# Designing a minibinder against a SEC-C domain-containing protein

The target is a SEC-C domain-containing protein from Pseudomonadota. Its binding site combines hydrophobic side chains on beta strands, including Met69, Trp71, Phe97, Ile99 and Leu106, with a long loop running from Gln58 to Glu68. Acidic residues such as Asp66, Asp100, Glu108 and Asp123 dot the surrounding surface.

Target sequence: MTDSCPCGSGKSYSQCCEPYLTDMAQPDTAESLMRSRYTAYTRKDSAYLYKTWHALTQPTSINLDDDEMQWDRLEVIRTEAGSVDDQDGVVEFIAHFTIDGQSGQLHEISEFTKESGIWFYKDGASPQPKTVHKLNNTGRNEPCPCGSGKKYKKCCMA

The starting design is an 86-residue minibinder that faces this site with several strands, their connecting loops and a helix.

Starting binder sequence: QSNLSPEELLERVKEYQKDYPNLNLIGTRAIRDKNGKKIRAFAFSLAKGVYLYQSIDAGKYFLEFPDGTIVEIPYSLYKEIIRYLQ

Co-folded model of the target and the binder:
């Protein structure tokens, strides 16, 4: 049964997500798009993820090359709108994963929008997001940002 | 100091871990980069107030220290920390 669709629909890959990933069909609901994007993560298909991401929210690059991470199972909890006749939709899901030998869950409420007949992923909410204002990018051999005139490694590192 | 070398960052992690040897997956978190974009990441607790992050799809890795400072780290350091804590 290696042909089962990773998205957990109960269909084979060829009858579920493969037509979307191979551009033979387009998802016509938010849920079908969401399931296809999950399948793309399991197959490390960065091009599909990028293509289906809304232009205003898409990342500058996608990289899925960590072999110690795997997606194990998808549970779709509910949908809100997102039918063939809608312009917006919400899919709530739990994606189960294993990373470096430890199991976890991504519980996400994801928003989708249809533009010119095509569904795009916009964004998702996590139950407890952690927000960072700024990353430090001063090089260790660069002048310390405190203004001392010393290299960073010899000043604020002490 | 948020712009330490990989070697210095590893030694700082080891100091925090002397009393709290941990590598516990705590779920996922969101990190805003310097341009304000949201990066969602797998989160590990390494010690009280010390976290290791692997982004879900951005190819980026981070450390957080107890003062709330978050720094981006290279993949090689991420793997070294994971290996050290196995």
């Amino acid at each position: 049964m290696t042909d089962s669709c990773p998205c957990g629909s109960g269909k084979s890959y060829s009858q579920c997500c493969e037509p979307y990933l191979t551009d033979m069909a387009q998802p016509d609901t938010a849920e079908s798009l969401m399931r296809s994007r999950y399948t793309a993560y399991t197959r490390k298909d960065s091009a599909y993820l990028y293509k289906t991401w809304h232009a205003l929210t898409q990342p500058t690059s996608i990289n899925l090359d960590d072999d110690e991470m795997q997606w194990d199972r998808l549970e779709v909890i509910r949908t809100e709108a997102g039918s063939v006749d809608d312009q917006d939709g919400v899919v709530e899901f739990i994606a189960h994963f294993t990373i470096d030998g430890q199991s976890g869950q991504l519980h996400e409420i994801s928003e989708f929008t249809k533009e010119s007949g095509i569904w795009f992923y916009k964004d998702g909410a996590s139950p407890q997001p952690k927000t960072v204002h700024k990353l430090n990018n001063t090089g260790r051999n660069e002048p310390c940002p405190c203004g001392s005139g010393k290299k960073y490694k010899k000043c604020c590192m002490a | 100091q948020s712009n330490l070398s990989p070697e210095e960052l590893l030694e700082r992690v080891k100091e925090y871990q002397k009393d709290y040897p941990n590598l516990n997956l705590i779920g996922t978190r969101a990190i805003r980069d310097k341009n304000g974009k949201k990066i969602r990441a797998f989160a590990f607790s390494l010690a009280k107030g010390v976290y290791l992050y692997q982004s879900i799809d951005a190819g980026k890795y981070f450390l957080e220290f107890p003062d709330g400072t978050i720094v981006e780290i290279p993949y090689s350091l991420y793997k070294e920390i994971i290996r050290y804590l196995q």

All the structures and binding effects described here are computed, and none has been measured. Each round mutates the baseline, meaning the best design so far, and compares the variant with it.

## The polar contacts of the binder's strands

Round 1 changes the binder's Gln54 to Arg, and predicted affinity for the target holds about steady. Gln54, on the third strand, hydrogen-bonds to the target's Asp66 and rests against it. Arginine turns that bond into a salt bridge and also reaches the target's Met69 and Ile99, while the binder shifts position. An exposed salt bridge has to compete with water, which may be why the extra contacts bring no clear benefit. The baseline keeps Gln54.

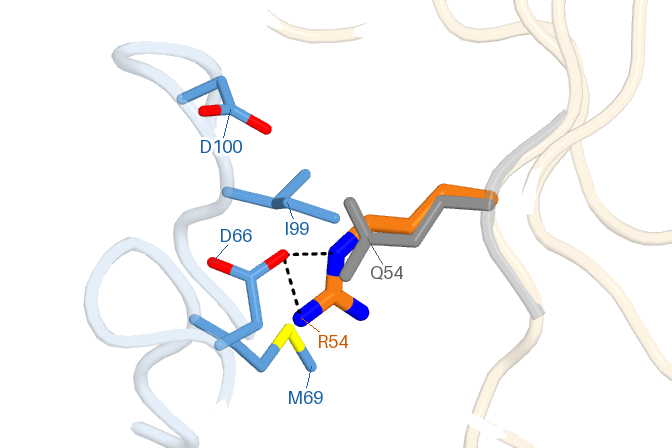
Gln54 to Arg near the target's Asp66, Met69, Ile99 and Asp100, with the old binder overlaid on the new pose, the old side chain in gray, the new one in orange and target residues in blue. Each close-up shows one of several predicted models, with close polar atoms joined by dashes; the text counts only contacts that most of the models share.

Round 2 pairs Lys38 to Leu with Gly59 to Met, a large predicted loss for binding. The binder's Lys38, on the second strand, forms a salt bridge with the target's Asp123 and a hydrogen bond to the backbone of Gly124. Leucine can make neither. The binder's Gly59 sits in a loop, just brushing the target's Asn63, where methionine adds bulk and limits backbone freedom. The variant has no reliable placement on the target, and either mutation could be responsible.

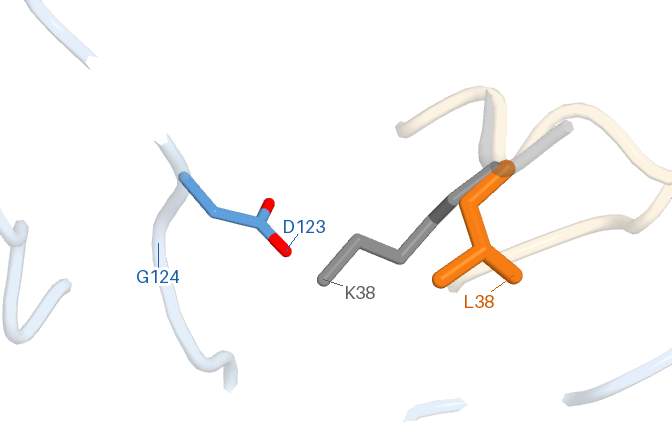
Lys38 to Leu, overlaid on the earlier pose beside the target's Asp123 and Gly124.

Round 3 tries Arg32 to Lys and Glu64 to Leu, and the predicted change in binding is a steep decrease. The binder's Arg32, on the first strand, only grazes the target from Lys130 to Val132, and lysine preserves its charge. Glu64, on the binder's fourth strand, lies against the target's Lys130 and forms a salt bridge with it. Losing that charge pair is a plausible cause, but the mutations come together and yield no trustworthy complex to inspect.

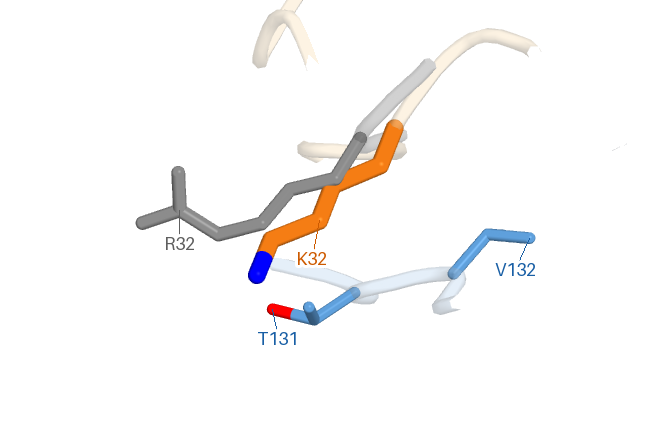
Arg32 to Lys, overlaid on the earlier pose near the target's Thr131 and Val132.

## The aromatic and hydrophobic positions on the sheet

Round 4 combines Tyr51 to Gly and Phe62 to Ile, which severely compromises predicted affinity. These binder residues, on the third and fourth strands, have no stable contact with the target, so lost contacts cannot explain why the variant fails to dock convincingly. Removing two aromatic rings and putting glycine in a strand may weaken the binder's own fold.

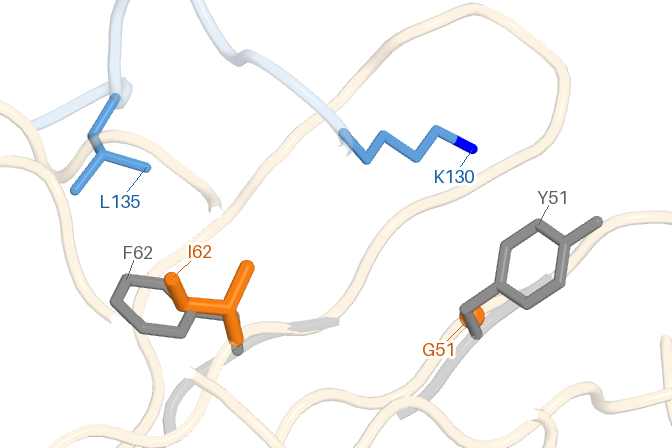
Tyr51 to Gly and Phe62 to Ile, overlaid on the earlier pose with the target's Lys130 and Leu135.

Round 5 brings Phe42 to Tyr and Tyr61 to Gln, and against the baseline this variant loses on predicted affinity. From the second strand, the binder's Phe42 nestles among the target's Met69, Trp71, Phe97 and Ile99. With tyrosine, the pose moves and the Trp71 contact disappears. A hydroxyl may be awkward among such greasy neighbors. Binder position 61, on the fourth strand, makes no lasting contact in either form, although an indirect effect remains possible.

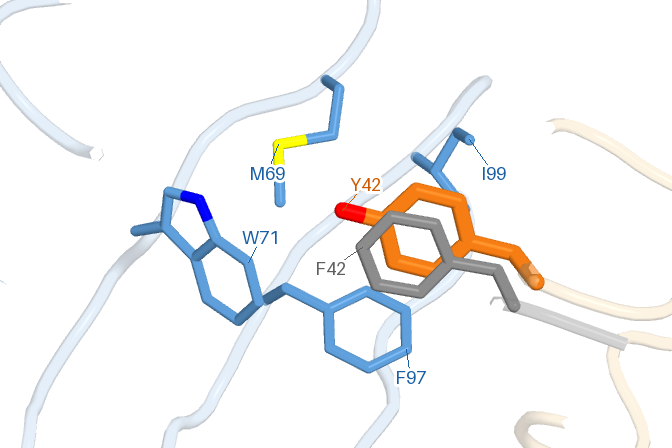
Phe42 to Tyr among the target's Met69, Trp71, Phe97 and Ile99.

In round 6 the binder undergoes Leu25 to Asn and Lys38 to Ile, and its complex is expected to form less readily. Leu25, on the first strand, lies against the target's Phe97, Ile99, Gln102 and Ser103, with a backbone hydrogen bond to Gln102. The more polar asparagine holds none of these. Ile38 trades the lysine's two polar bonds for contact with the target's Pro129.

In the shifted pose, the binder's Leu4 and Ile26 find new contacts, but its Tyr78 loses a hydrogen bond to the target's Asp100. Both mutations remove interactions, so neither can be singled out, and the starting design remains the baseline.

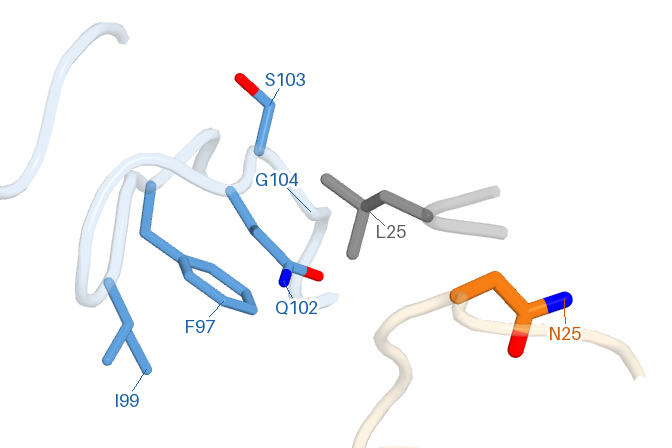
Leu25 to Asn beside the target's Phe97, Ile99, Gln102, Ser103 and Gly104.

## The second helix and other parts of the binding face

Under round 7's Ser2 to Ile and Tyr75 to Lys, predicted affinity goes up. Near the binder's N terminus, Ser2 skims the target's Tyr152, while isoleucine has no steady partner. On the second helix, Tyr75 makes no regular contact, but lysine donates a hydrogen bond to the backbone of the target's Asp65. A flexible, positive side chain should suit this acidic loop, making it the likelier contributor, though the two are not tested separately. Both enter the baseline.

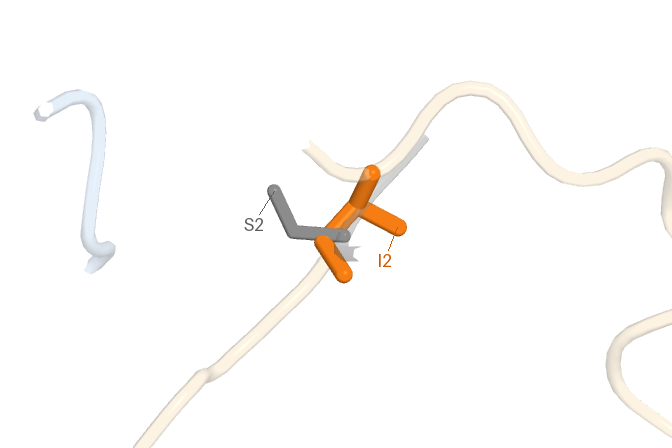
Ser2 to Ile, with the old binder overlaid on the new pose and no target residue close enough to draw.

Round 8, Arg40 to Tyr with Phe42 to Tyr, is a heavy loss for predicted binding. The binder's Arg40, on the second strand, forms a salt bridge with the target's Glu108 that tyrosine cannot replace. Tyr42 again brings a hydroxyl to the hydrophobic patch, and this time no credible pose emerges. The drop exceeds that of round 5, which hints that Arg40 matters, but the accompanying mutations and baselines differ.

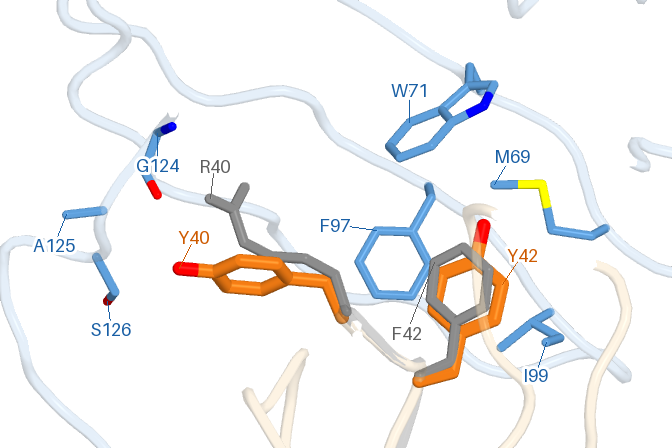
Arg40 to Tyr and Phe42 to Tyr, overlaid on the earlier pose with the target's Met69, Trp71, Phe97, Ile99 and Gly124 to Ser126.

Round 9 makes Asn3 to His and Thr69 to Arg, with essentially no change in predicted binding. Binder position 3, in the N-terminal loop, has no persistent contact before or after. Thr69, on the binder's fifth strand, lightly touches the target's Asn136, and arginine finds no stable partner as the pose adjusts. Both positions appear peripheral, and neither mutation is kept.

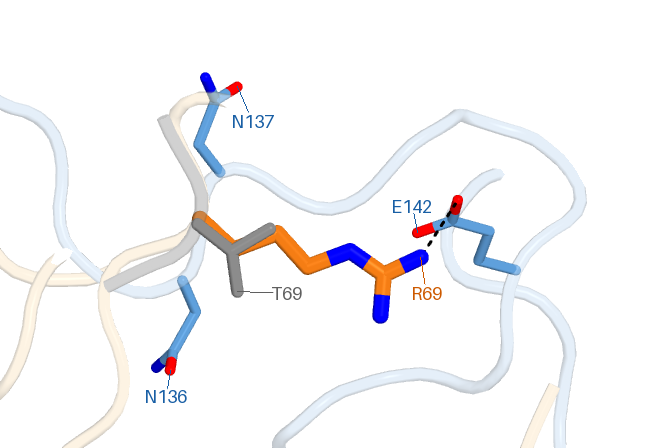
Thr69 to Arg near the target's Asn136, Asn137 and Glu142.

Round 10's Lys79 to Met mutation compromises predicted affinity. This lysine on the binder's second helix pairs with the target's Asp100 in the starting design and with Asp66 in the current baseline. Methionine is similarly long but uncharged, and makes no steady contact. The binder's Lys75 also loses its bond to the target's Asp65, suggesting that the salt bridge helps hold the helix against the acidic loop. Lys79 stays.

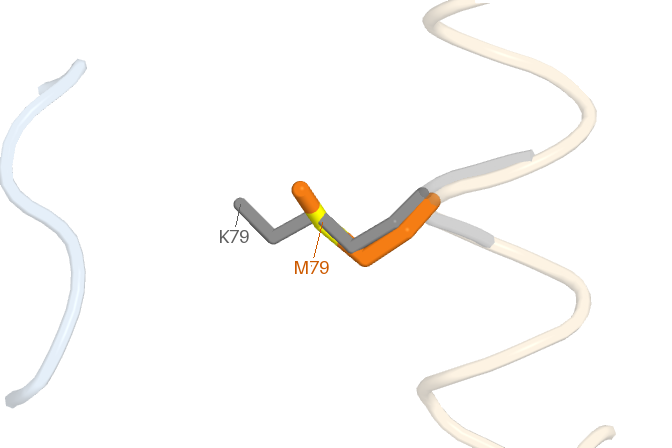
Lys79 to Met, with the old binder overlaid on the new pose and no target residue near enough to show.

## The loops and the edge of the sheet

Round 11 changes Ala58 to Glu, and the variant beats the baseline on predicted affinity. In the loop after the binder's third strand, Ala58 makes only glancing contact with the target's Ser61 and Asn63. Glutamate settles against the target's Pro59, and the pose shifts. The binder's Asp57 now reaches the target's Trp53, and its Gly59 gains a backbone-to-backbone hydrogen bond with Asn63, while its Ile56 eases away from Trp71.

Glu58 forms no salt bridge, so the benefit probably comes from a better seating of the whole loop. It joins the baseline.

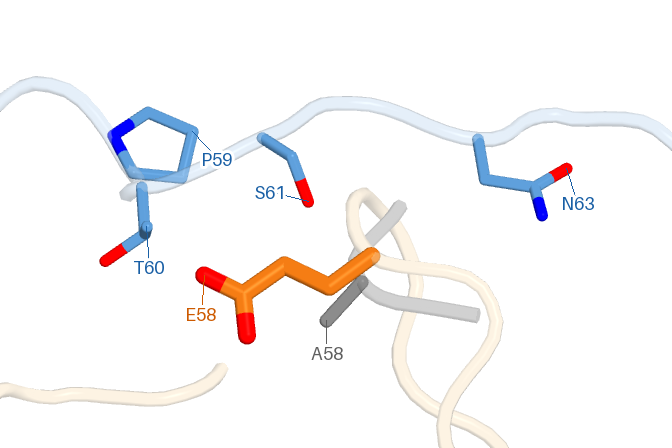
Ala58 to Glu beside the target's Pro59, Thr60, Ser61 and Asn63.

With Tyr20 to Thr and Asn24 to Glu in round 12, the complex is expected to form more readily. Binder position 20, in a loop, has no consistent target contact in either form. Position 24, on the first strand, is only just within reach of the target's Gln102 both before and after. The pose moves, but the contacts do not explain the gain. Both mutations are carried forward.

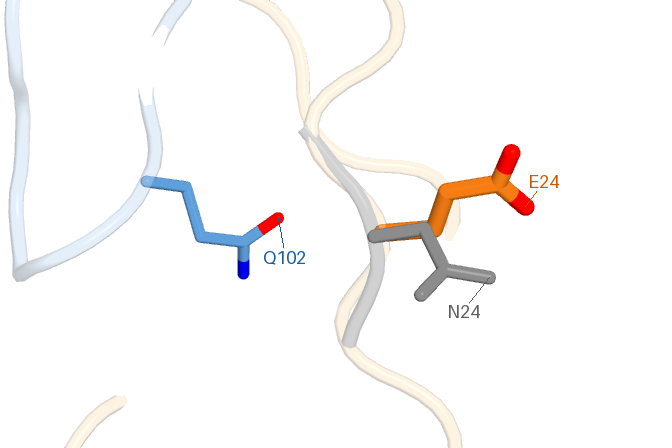
Asn24 to Glu next to the target's Gln102.

## Around the target's Phe97 to Gln102

Under round 13's Leu25 to Arg, predicted affinity goes down. The binder gives up the leucine's packing on the target's Phe97 and Ile99, and arginine merely brushes Ser103. The backbone hydrogen bonds from binder positions 23 and 25 to the target's Gln102 both vanish. In the altered pose the binder's Gln54 picks up the target's Ile99, apparently too little to compensate. This lone mutation suggests that a hydrophobic side chain at 25 helps seat the neighboring backbone.

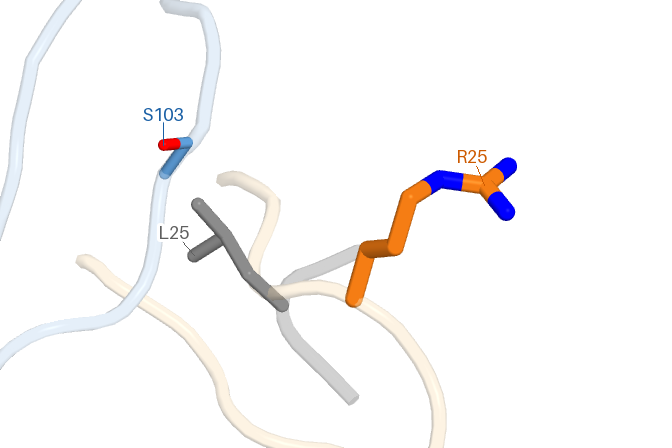
Leu25 to Arg near the target's Ser103, with the old binder overlaid on the new pose.

Round 14 combines Phe44 to Tyr and Lys75 to Tyr, a predicted loss for binding. On the second strand, the binder's Phe44 rests on the target's Ile99. As the binder repositions, tyrosine instead leans on Asp100 and hydrogen-bonds to it and to the Ile99 backbone. Meanwhile, restoring the binder's Tyr75 removes the bond to the target's Asp65. That fits a useful role for Lys75, but leaves the effect of Tyr44 alone unknown.

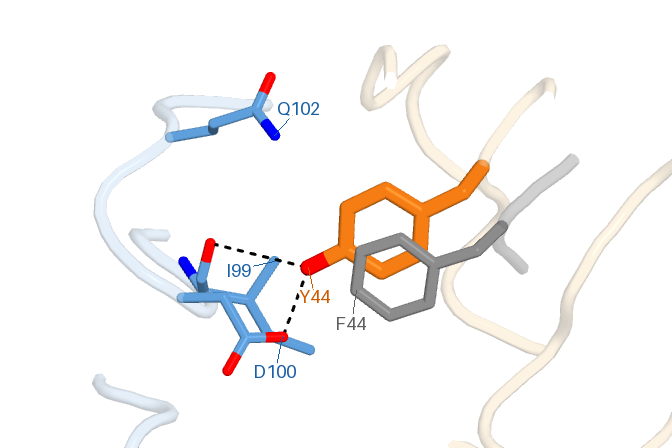
Phe44 to Tyr beside the target's Ile99, Asp100 and Gln102.

Round 15 pairs Leu25 to Arg with Lys79 to Tyr, and the computed change in binding is a decrease. The binder's Arg25 has no firm contact, and its Leu23 again loses the backbone bond to the target's Gln102. Tyr79 replaces the salt bridge to the target's Asp66 with a hydrogen bond and packs against Asp66, Glu68, Ile99 and Asp100.

In the rearranged complex, the binder's Tyr61 bonds to the target's Asp66 and its Arg83 forms salt bridges with Glu68 and Asp100, while its Tyr78 lets go of Asp100. These new contacts do not rescue a design carrying Arg25, which is already unfavorable alone.

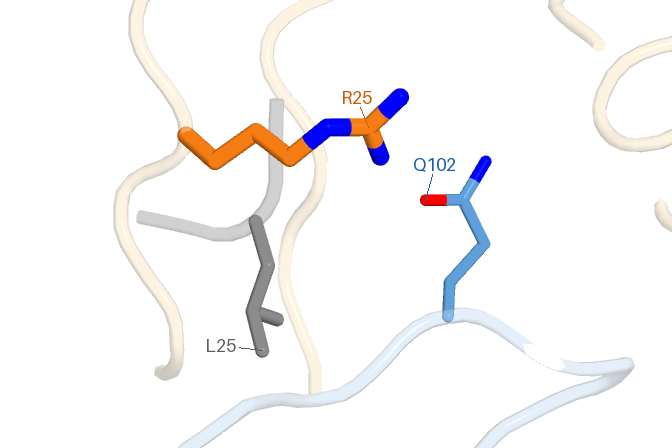
Leu25 to Arg near the target's Gln102, with the old binder overlaid on the new pose.

## Around the target's Trp71 and its neighbors

Round 16's Ile56 to Lys mutation sharply compromises predicted affinity. The binder's Ile56, in the loop after the third strand, only lightly touches the target's Tyr41, Leu64, Trp71 and Leu106, yet with lysine no dependable pose is found. Those neighbors are largely hydrophobic, so the likely cost is burying a charge with no partner. A residue's surroundings can matter even when its contacts are faint.

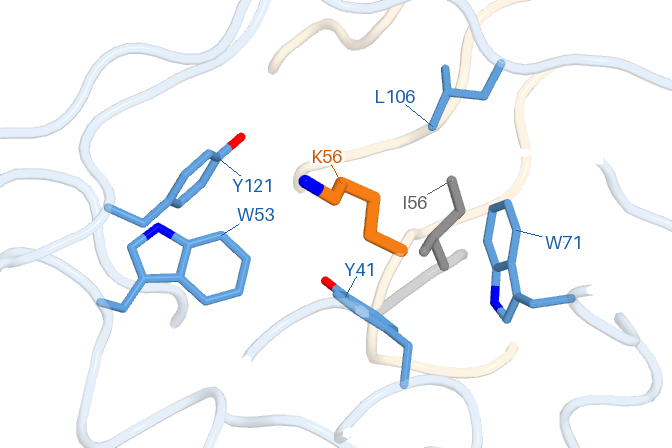
Ile56 to Lys, overlaid on the earlier pose among the target's Tyr41, Trp53, Trp71, Leu106 and Tyr121.

Round 17 tries Leu25 to Gln and Phe42 to Val, and the variant falls behind the baseline on predicted affinity. The binder's Gln25 keeps the target's Phe97 and Gln102, including the backbone bond, but loses Ile99 and Ser103. The smaller Val42 still reaches the target's Phe97 and Ile99 but misses Met69 and Trp71. The shifted binder adds a bond from its Lys37 to the target's Gln58 backbone and a contact from its Gln54 to Ile99. Thinner coverage of the hydrophobic patch probably outweighs these, and the pair is dropped.

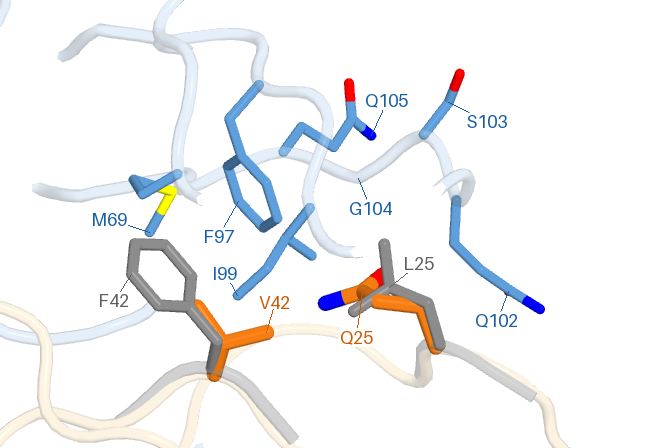
Leu25 to Gln and Phe42 to Val near the target's Met69, Phe97, Ile99 and Gln102, with the old binder overlaid on the new pose.

## What this target wants from a binder

The best design overall comes from round 12 and carries Ser2 to Ile, Tyr20 to Thr, Asn24 to Glu, Ala58 to Glu and Tyr75 to Lys. It is predicted to bind far better than the starting design, with a confidently modelled interface.

Final binder sequence: QINLSPEELLERVKEYQKDTPNLELIGTRAIRDKNGKKIRAFAFSLAKGVYLYQSIDEGKYFLEFPDGTIVEIPKSLYKEIIRYLQ

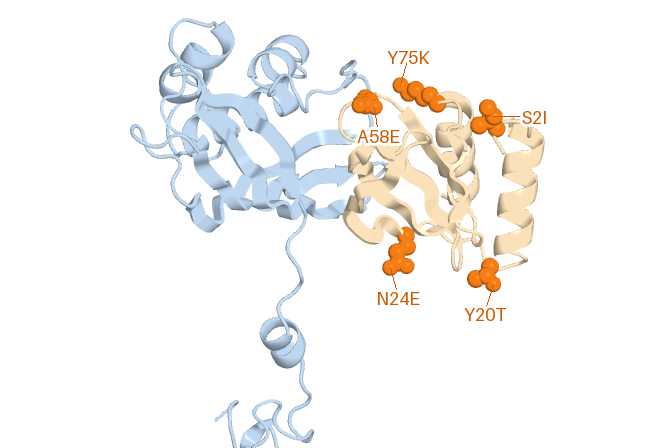
The whole final complex, with the target in pale blue, the binder in pale orange and the side chains that differ from the start as orange spheres.

The predictions favor a hydrophobic center, in which the binder's Leu25, Phe42 and Phe44, joined by Thr28, cover the target's Met69, Trp71, Phe97, Ile99 and Leu106. Leucine is preferred at 25 and a plain aromatic ring at 42, with nonpolar Ile56 nearby. Backbone hydrogen bonds fasten the edges, from binder positions 23 and 25 to the target's Gln102 and from 57 and 59 to its Asn63. Glutamate at 58 appears to help seat that loop.

Around this center, the predictions favor positive binder residues facing the target's acidic spots: Lys38 at Asp123, Arg40 at Glu108, Lys79 at Asp66 and Lys75 at the Asp65 backbone. Of these, only Lys79 is tested alone. The binder's Gln54 and Tyr78 add hydrogen bonds to the target's Asp66 and Asp100.

The clearest things to avoid are a positive charge at binder position 25 or 56 and a swap of Lys79 for methionine. Paired mutations also argue against other polar residues at 25, tyrosine or valine at 42, and stripping out aromatics such as Tyr51 and Phe62 that may support the fold. New contacts at the rim are not predicted to make up for a disturbed hydrophobic center.